Mutational analysis of a minibinder against a TF-B3 domain

The surface covered by the binder on the target, a TF-B3 domain-containing protein from Acereae, combined exposed strands bearing aromatic and methionine side chains with polar, charged loops and helices. The 94-residue minibinder met it with both its sheet and its helices.

Target sequence: MAGKSKQFKKPRKIGSKKEKNIDPVLQEEFRRCIQQLNGTDILLFVIKKELTKTDLNEDNNRLSIPKNQIIREFLNAEEYAIVKYGFEVLLIQPSLKQTRLQLKKWNMSHGNFYYNLINGWYRKVVENLENELCIGSTIHLWSFRIGKQLGFAMIKP

Starting binder sequence: MPKFRLKSLEIEYSTYDEGDTYTVTYSATLVDDDGNEYSILIQNIETDDPEDDAQALRQRRSPESILENLELMFEEGGGDEEEQEEFKRELGLA

The two are predicted to dock like this:
């Protein structure tokens, strides 16, 4: 989509013949939601994640984001310094409902680690039936910013 | 081949939504022969009464839940199977 006042399709030759789906396209309704929040138009595709049993278990109450599955670096230097203690992030859910969670890092051996979204994951996101999250569901996570605040958009593609 | 020892089992309290909701997090800290420490999230429970739930959690922790989480963390993060077996042994699950 080019501009609104002109033809929106740049080159049709890109989108239909040589498909390389490294970066999915974020749906317009999510882009609009981010714009309404005064979020950045710089959107980073973070992960394509298949939800596991423990992602949906009330007792674990977290979404895991393993290092080996992360497509693009999304933290700045200040956030890298504090993510082991956790910090608040915004989440736009598949239903478009907005909520706040915490992003926190857990270290593994030999430089391996994973992030978790915690503090409200189960109650605010899993129990929100409009999200339709099940074991084996695939979700996409995109990052954006509102000023200095990190946010995520979670899409069920 | 690194060996791991269980250093501690920790329960942490946190709040969010301006103090309206409590979360109790149960983690294990392991240490290798070089003194490097590693943390493993065992459980994370939302509660209205974090002190009572933390006490109950200490007394009724589930080895199956710990093992399941450990296995999934290594599968998702690409961890070393040898390290996974050592963690299980240190936690009394192997």
């Amino acid at each position: 989509m080019a501009g609104k006042s002109k033809q929106f399709k740049k080159p049709r030759k890109i989108g239909s013949k040589k498909e390389k789906n490294i970066d999915p396209v974020l749906q317009e309704e999510f882009r609009r939601c981010i714009q309404q929040l005064n979020g950045t138009d710089i959107l980073l595709f973070v992960i394509k994640k298949e939800l596991t049993k423990t992602d949906l278990n009330e007792d674990n109450n977290r979404l895991s984001i393993p290092k080996n599955q992360i497509i693009r670096e999304f933290l700045n230097a200040e956030e890298y310094a504090i993510v082991k203690y956790g910090f608040e992030v915004l989440l736009i859910q598949p239903s478009l409902k907005q909520t706040r969670l915490q992003l926190k890092k857990w270290n593994m051996s030999h430089g391996n680690f994973y992030y978790n979204l915690i503090n409200g994951w189960y109650r605010k996101v899993v129990e929100n039936l409009e999200n339709e999250l099940c074991i084996g569901s695939t979700i996409h996570l995109w990052s954006f910013r509102i000023g200095k605040q990190l946010g995520f958009a979670m899409i069920k593609p | 081949m690194p060996k791991f020892r269980l250093k501690s089992l920790e329960i942490e309290y946190s709040t969010y939504d301006e103090g309206d909701t409590y979360t109790v997090t149960y983690s294990a800290t392991l240490v290798d022969d070089d003194g490097n420490e590693y943390s493993i999230l065992i459980q994370n429970i939302e509660t209205d009464d974090p002190e009572d739930d933390a006490q109950a959690l200490r007394q009724r922790r589930s080895p199956e839940s710990i093992l399941e989480n450990l296995e999934l963390m290594f599968e998702e993060g690409g961890g070393d199977e040898e390290e996974q077996e050592e963690f299980k042994r240190e936690l009394g699950l192997a």

Initially, the binder's third strand ran past target D59, N61, R62, W106 and M108, its first strand reached target K104 and N119, and its second helix lay against target T54, P66 and Y114. All structures and changes in binding were computational predictions, and none was confirmed by measurement. Each candidate was compared with the parent sequence, the best design at that point, and its mutations were carried forward only where stated.

(1) Against the parent sequence, Y38M/E76D/G77L was predicted to tie on binding. Binder M38 preserved the tyrosine's contact with target M108 and S109, and binder L77 also reached M108. Binder D76 exchanged a salt bridge to target K49 for one to R62, while binder E68 lost target K53. These gains and losses may have cancelled.

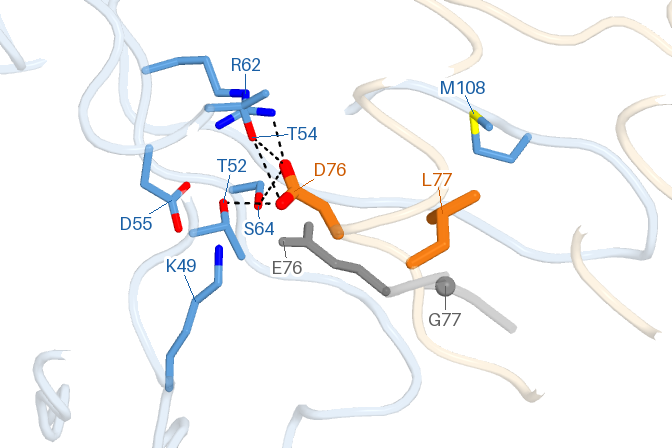
E76D and G77L are shown near target K49, T54, R62 and M108, with old side chains gray, new ones orange and target residues blue. Only one of the repeated predictions is pictured each time, with dashes for its possible hydrogen bonds; the text counts only contacts that most of the models share.

(2) Y16F/L41R/E68T was predicted to be detrimental to binding. In the parent, binder Y16 hydrogen-bonded to target G120 and R123, L41 rested against target R62 and W106, and E68 paired with target K53. The candidate could not be placed reliably. Loss of the hydroxyl, a positive charge beside R62 or removal of the salt bridge could each have contributed.

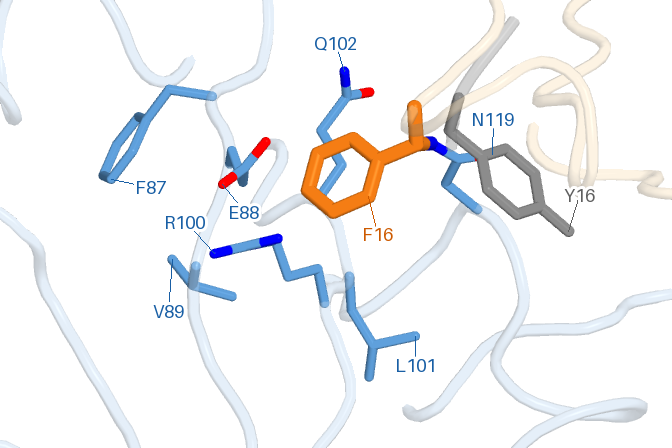
Y16F is shown with target F87, E88, R100, Q102 and N119.

(3) The predicted binding of M73W fell below that of the parent sequence. Binder M73 had lain against target M108 and Y114, where a rigid indole may have fitted less easily than flexible methionine. No dependable model of the new complex was available to check this.

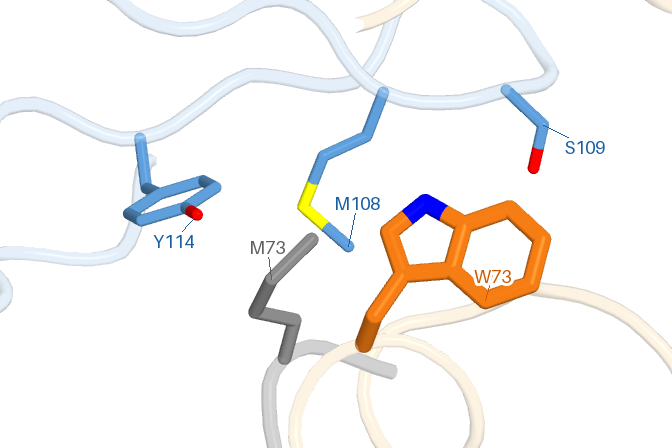
M73W is shown with target M108, S109 and Y114.

(4) Of the parent sequence and Y16L, the better predicted binder was the parent. Binder Y16 had covered target N119, G120 and K124 and formed hydrogen bonds there. The candidate's placement was uncertain, but leucine has neither the broad ring nor the hydroxyl, suggesting that at least one of them mattered.

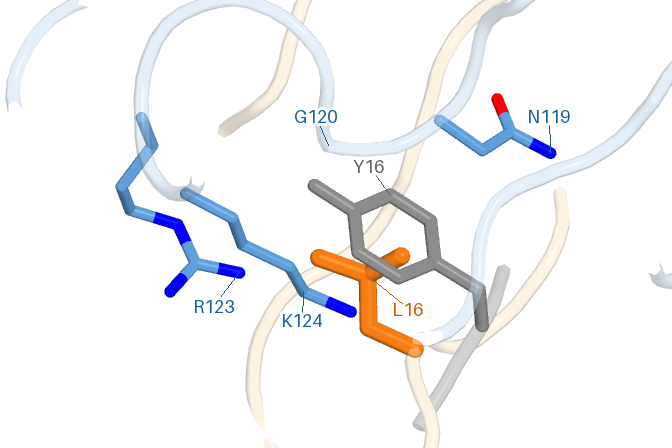
Y16L is superimposed on the parent's pose beside target N119, G120, R123 and K124.

(5) D17G was computed to perform worse than the parent sequence. It removed the binder loop's salt bridge to target K124, and no convincing binding arrangement emerged. Either the lost charge or the flexibility of glycine might have been responsible.

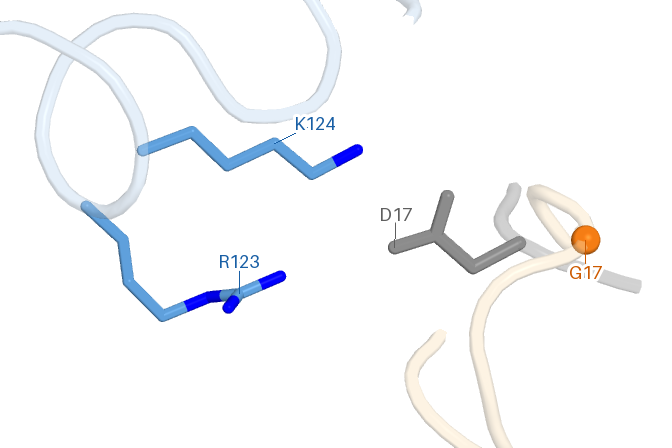
D17G is shown with target R123 and K124.

(6) With S65T/G78N/E83L in place, the modelled binder appeared to match the parent sequence. Binder position 65 lost a marginal contact with target N60, and N78 grazed target S109 and N112 instead of N68. Binder L83 gave up hydrogen bonds to target S109 and H110, which suggested that they were dispensable in this combination.

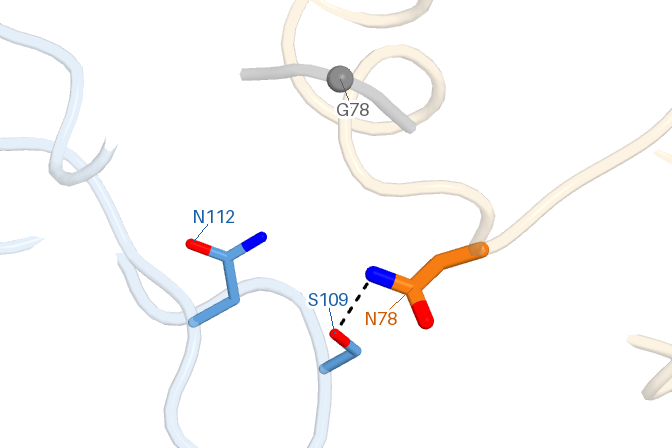
G78N is shown near target S109 and N112, with the parent superimposed on the candidate's pose.

(7) Against the parent sequence, D20E/L72E was predicted to win on binding. Binder position 20 made no persistent contact in either form. In the second helix, L72 had touched target T54, whereas E72 lay against both T52 and T54. Glutamate plausibly suited these hydroxyl-bearing residues, although its contribution was not isolated. Both mutations were carried forward.

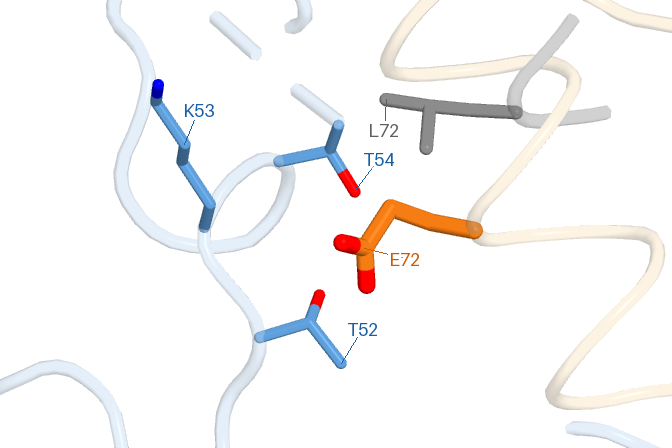
L72E is shown with target T52, K53 and T54.

(8) T23I/Q43E/E72M was expected to be detrimental relative to the new parent. It removed binder T23's hydrogen bond to target N119, put an acid where binder Q43 had skirted target D59, and made position 72 nonpolar again beside the target threonines. Any of these could have been costly, and the candidate's orientation remained unresolved.

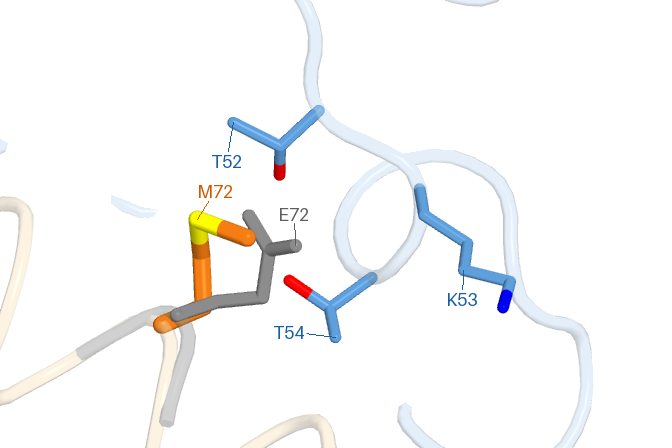
E72M is shown with target T52, K53 and T54.

(9) The predicted binding of Y38M/S39E/N44S surpassed that of the parent sequence. Along the binder's third strand, M38 retained contact with target M108 and S109, while E39 kept backbone pairing with target N107 and added contact with W106. Binder S44 maintained pairing with target D59 and hydrogen-bonded to N61. A better-fitting strand may have outweighed the polar contacts lost by binder Y16 and D17. All three mutations were retained.

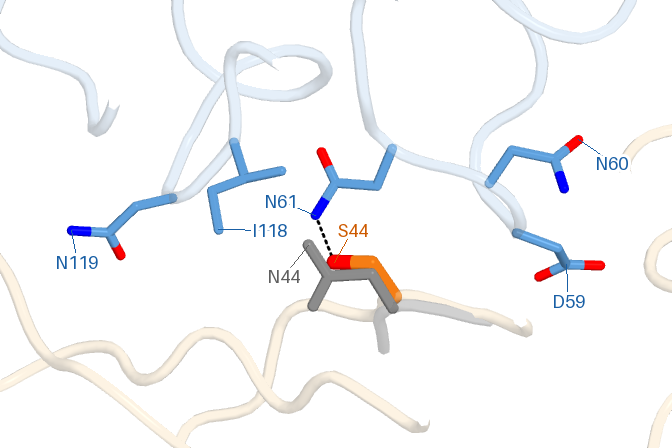
N44S is shown with target D59, N60, N61, I118 and N119.

(10) Between the parent sequence and L41A, the binding prediction favored the parent. Binder L41 had spanned target R62 and W106, but alanine reached only W106, and binder S27 lost its hydrogen bond to that tryptophan. Polar contacts gained elsewhere apparently could not replace the nonpolar bulk of leucine.

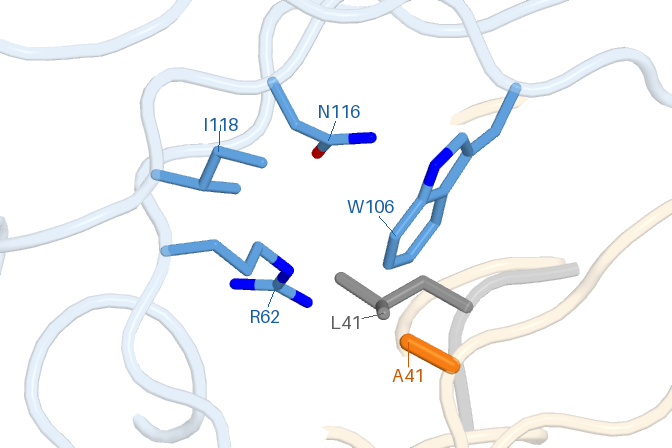
L41A is shown with target R62, W106, N116 and I118.

(11) P2R/I40L/E46D was computed to perform better than the parent sequence. Binder position 2 had no lasting contact before or after, and position 40 traded packing against target M108 for a glancing approach to W106. Binder D46 kept the hydrogen bond to target N61 but lost that to G120. Elsewhere, binder E68 and E72 gained contacts with target T54. The mutated residues' own contacts did not explain the improvement, and the three were carried forward together.

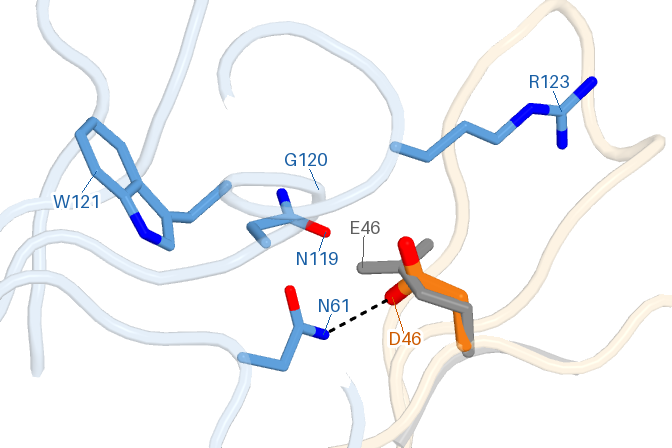
E46D is shown with target N61, N119, G120 and R123.

(12) With E12L/L41H in place, the modelled binder appeared to fall far short of the parent sequence. Binder L12 could not preserve the salt bridge to target K104, although binder E39 formed one. Binder H41 hydrogen-bonded to target W106 but lost leucine's contacts with R62 and N116. Both removing the charge and putting a polar ring in a packing position were plausible causes.

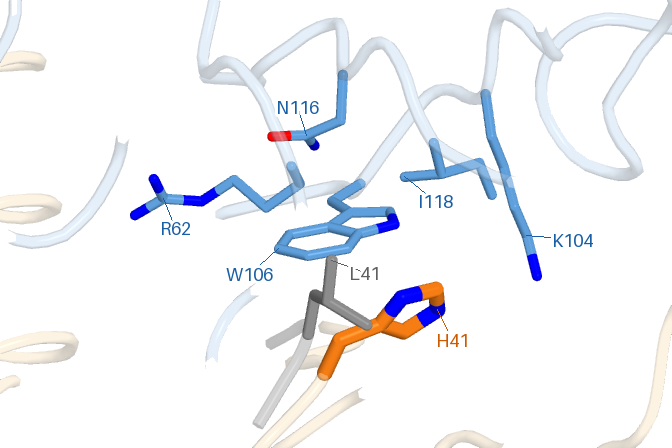
L41H is shown with target R62, K104, W106 and N116.

(13) Against the parent sequence, E12Y/S27T/E39Y was predicted to lose heavily on binding. Binder Y12 lost the salt bridge to target K104, and T27 lost the hydrogen bond to target W106. Binder Y39 retained W106 contact and strand pairing, but not glutamate's additional bond to the target N107 backbone. Together with candidate 12, this implicated binder E12, although it was not mutated alone.

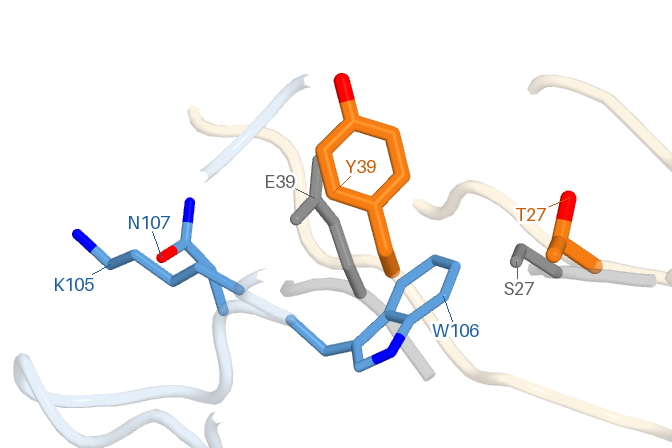
E39Y and S27T are shown with target K105, W106 and N107.

(14) E39I/S44R was predicted to be detrimental to binding. Binder I39 still touched target W106 but no longer hydrogen-bonded to N107. Binder R44 reached beyond target N61 to I118 and R62, bringing like charges together. Repulsion and disrupted strand pairing may have outweighed the wider contact.

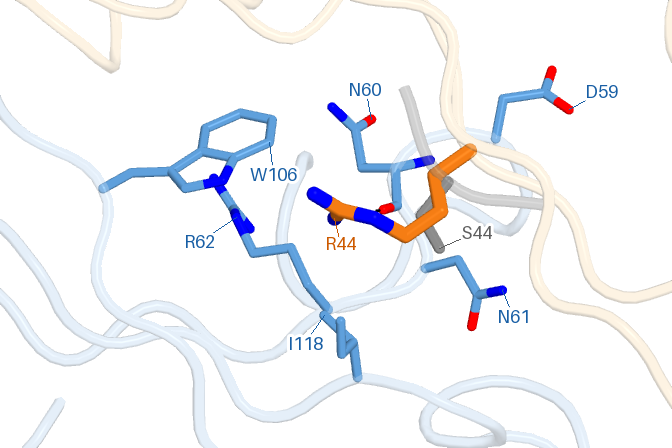
S44R is shown with target D59, N60, N61, R62 and I118.

(15) In predicted binding, E76Y underperformed the parent sequence. Binder Y76 remained against target T52 and P66 but lost the salt bridge to K49 and hydrogen bonds to S64 and N68. The carboxylate therefore seemed useful despite its proximity to the acidic target D55.

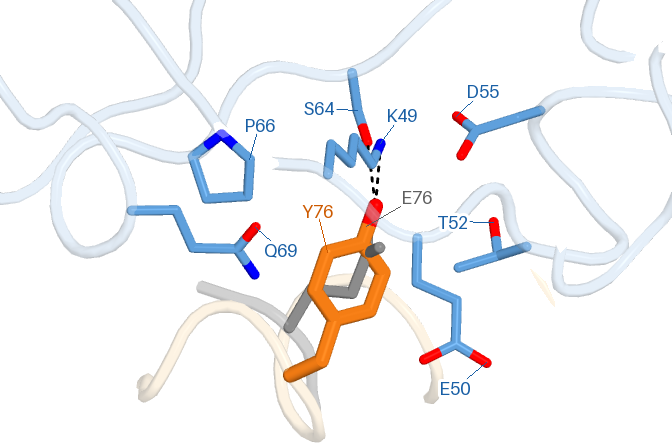
E76Y is shown with target K49, T52, D55, S64 and P66.

(16) Of the parent sequence and Q43G, the better predicted binder was the candidate. Binder Q43 had only brushed target D59, and glycine made similarly faint contact with D59 and N60. Binder R61, however, now lay against D59 and hydrogen-bonded to N60, suggesting that removing a side chain let this target loop settle closer. Q43G was carried forward.

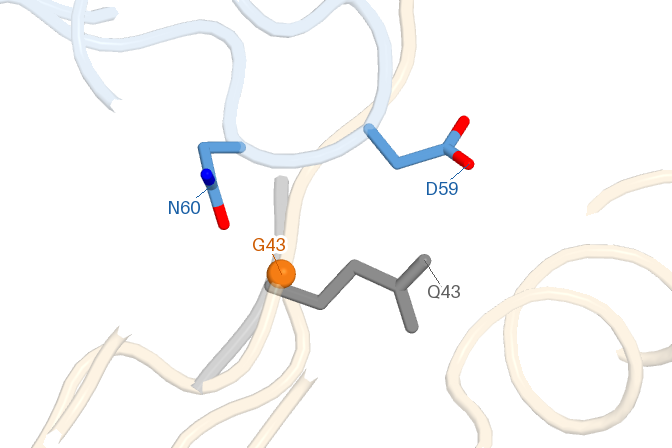
Q43G is shown with target D59 and N60.

(17) N36E/G77L was computed to perform far worse than the parent sequence. Binder position 36, previously without a stable contact, bonded to the target H110 backbone. Binder L77 replaced glycine's backbone hydrogen bond to target N68 with packing against P66 and M108, and binder R61 lost its contacts with target D59 and N60. Added bulk may have shifted the binder, but G77L had been tolerated in candidate 1, so any such penalty depended on context.

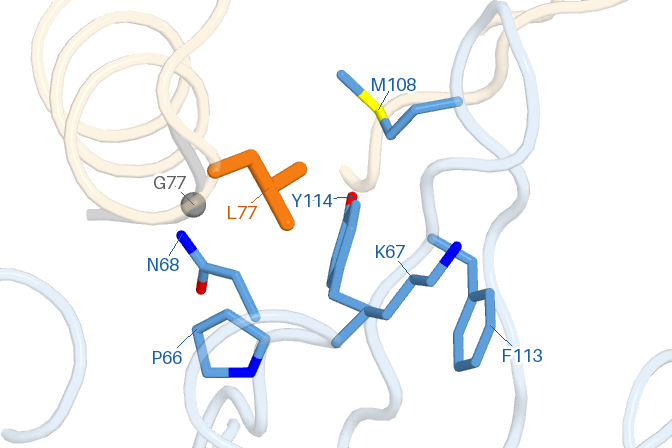
G77L is shown with target P66, N68, M108 and Y114.

(18) With N36E/E76D in place, the modelled binder appeared to underperform the parent sequence. Binder position 36 had no sustained contact in either form. The shorter binder D76 kept target P66 and Q69 but lost K49 and T52, without the salt bridge to R62 that may have compensated in candidate 1. A cost from N36E, shared with candidate 17, was also possible.

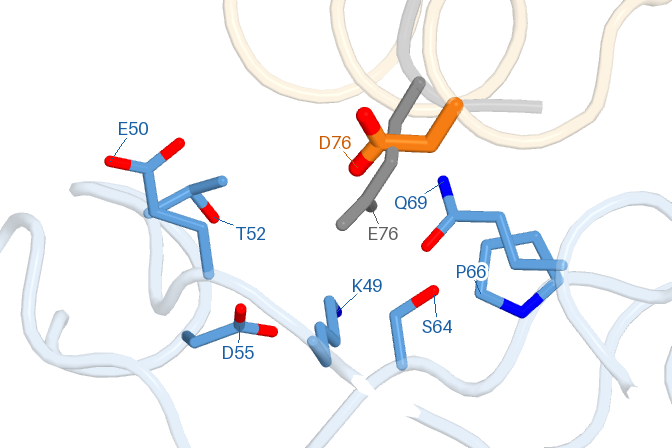
E76D is shown with target K49, T52, P66 and Q69.

The best design overall was candidate 16, which carried P2R/D20E/Y38M/S39E/I40L/Q43G/N44S/E46D/L72E. It was predicted to bind far better than the starting design, and its interface was modelled with confidence.

Final binder sequence: MRKFRLKSLEIEYSTYDEGETYTVTYSATLVDDDGNEMELLIGSIDTDDPEDDAQALRQRRSPESILENLEEMFEEGGGDEEEQEEFKRELGLA

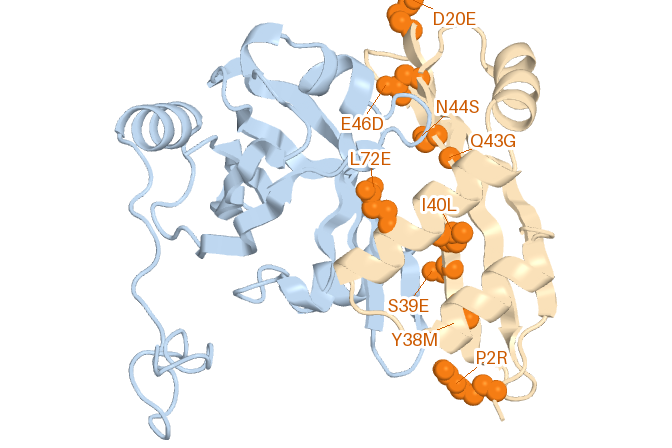
The final complex is shown with the target pale blue, the binder pale orange and side chains that differ from the start as orange spheres.

The predictions favored a binder strand whose backbone paired with target N107 and D59, with leucine at position 41 against target W106 and R62. Glutamate at 39 and compact residues at 43, 44 and 46 accompanied the gains, although only glycine at 43 was tested alone. Nonpolar binder M38, M73, F74 and F87 covered the patch around target M108 and Y114. Around this centre, the preferred binder residues were tyrosine at 16 against target N119 and G120, aspartate at 17 near target R123 and K124, and glutamates at 12, 72 and 76 facing target K104, the T52 and T54 pair, and K49, respectively.

Single mutations argued against shrinking binder L41, enlarging M73 to tryptophan, replacing Y16 with leucine, or removing the acids at 17 and 76. With less certainty, the predictions for combined mutations disfavored losing E12, placing histidine or arginine at 41 or arginine at 44 beside target R62, and introducing glutamate at 36, especially together with leucine at 77.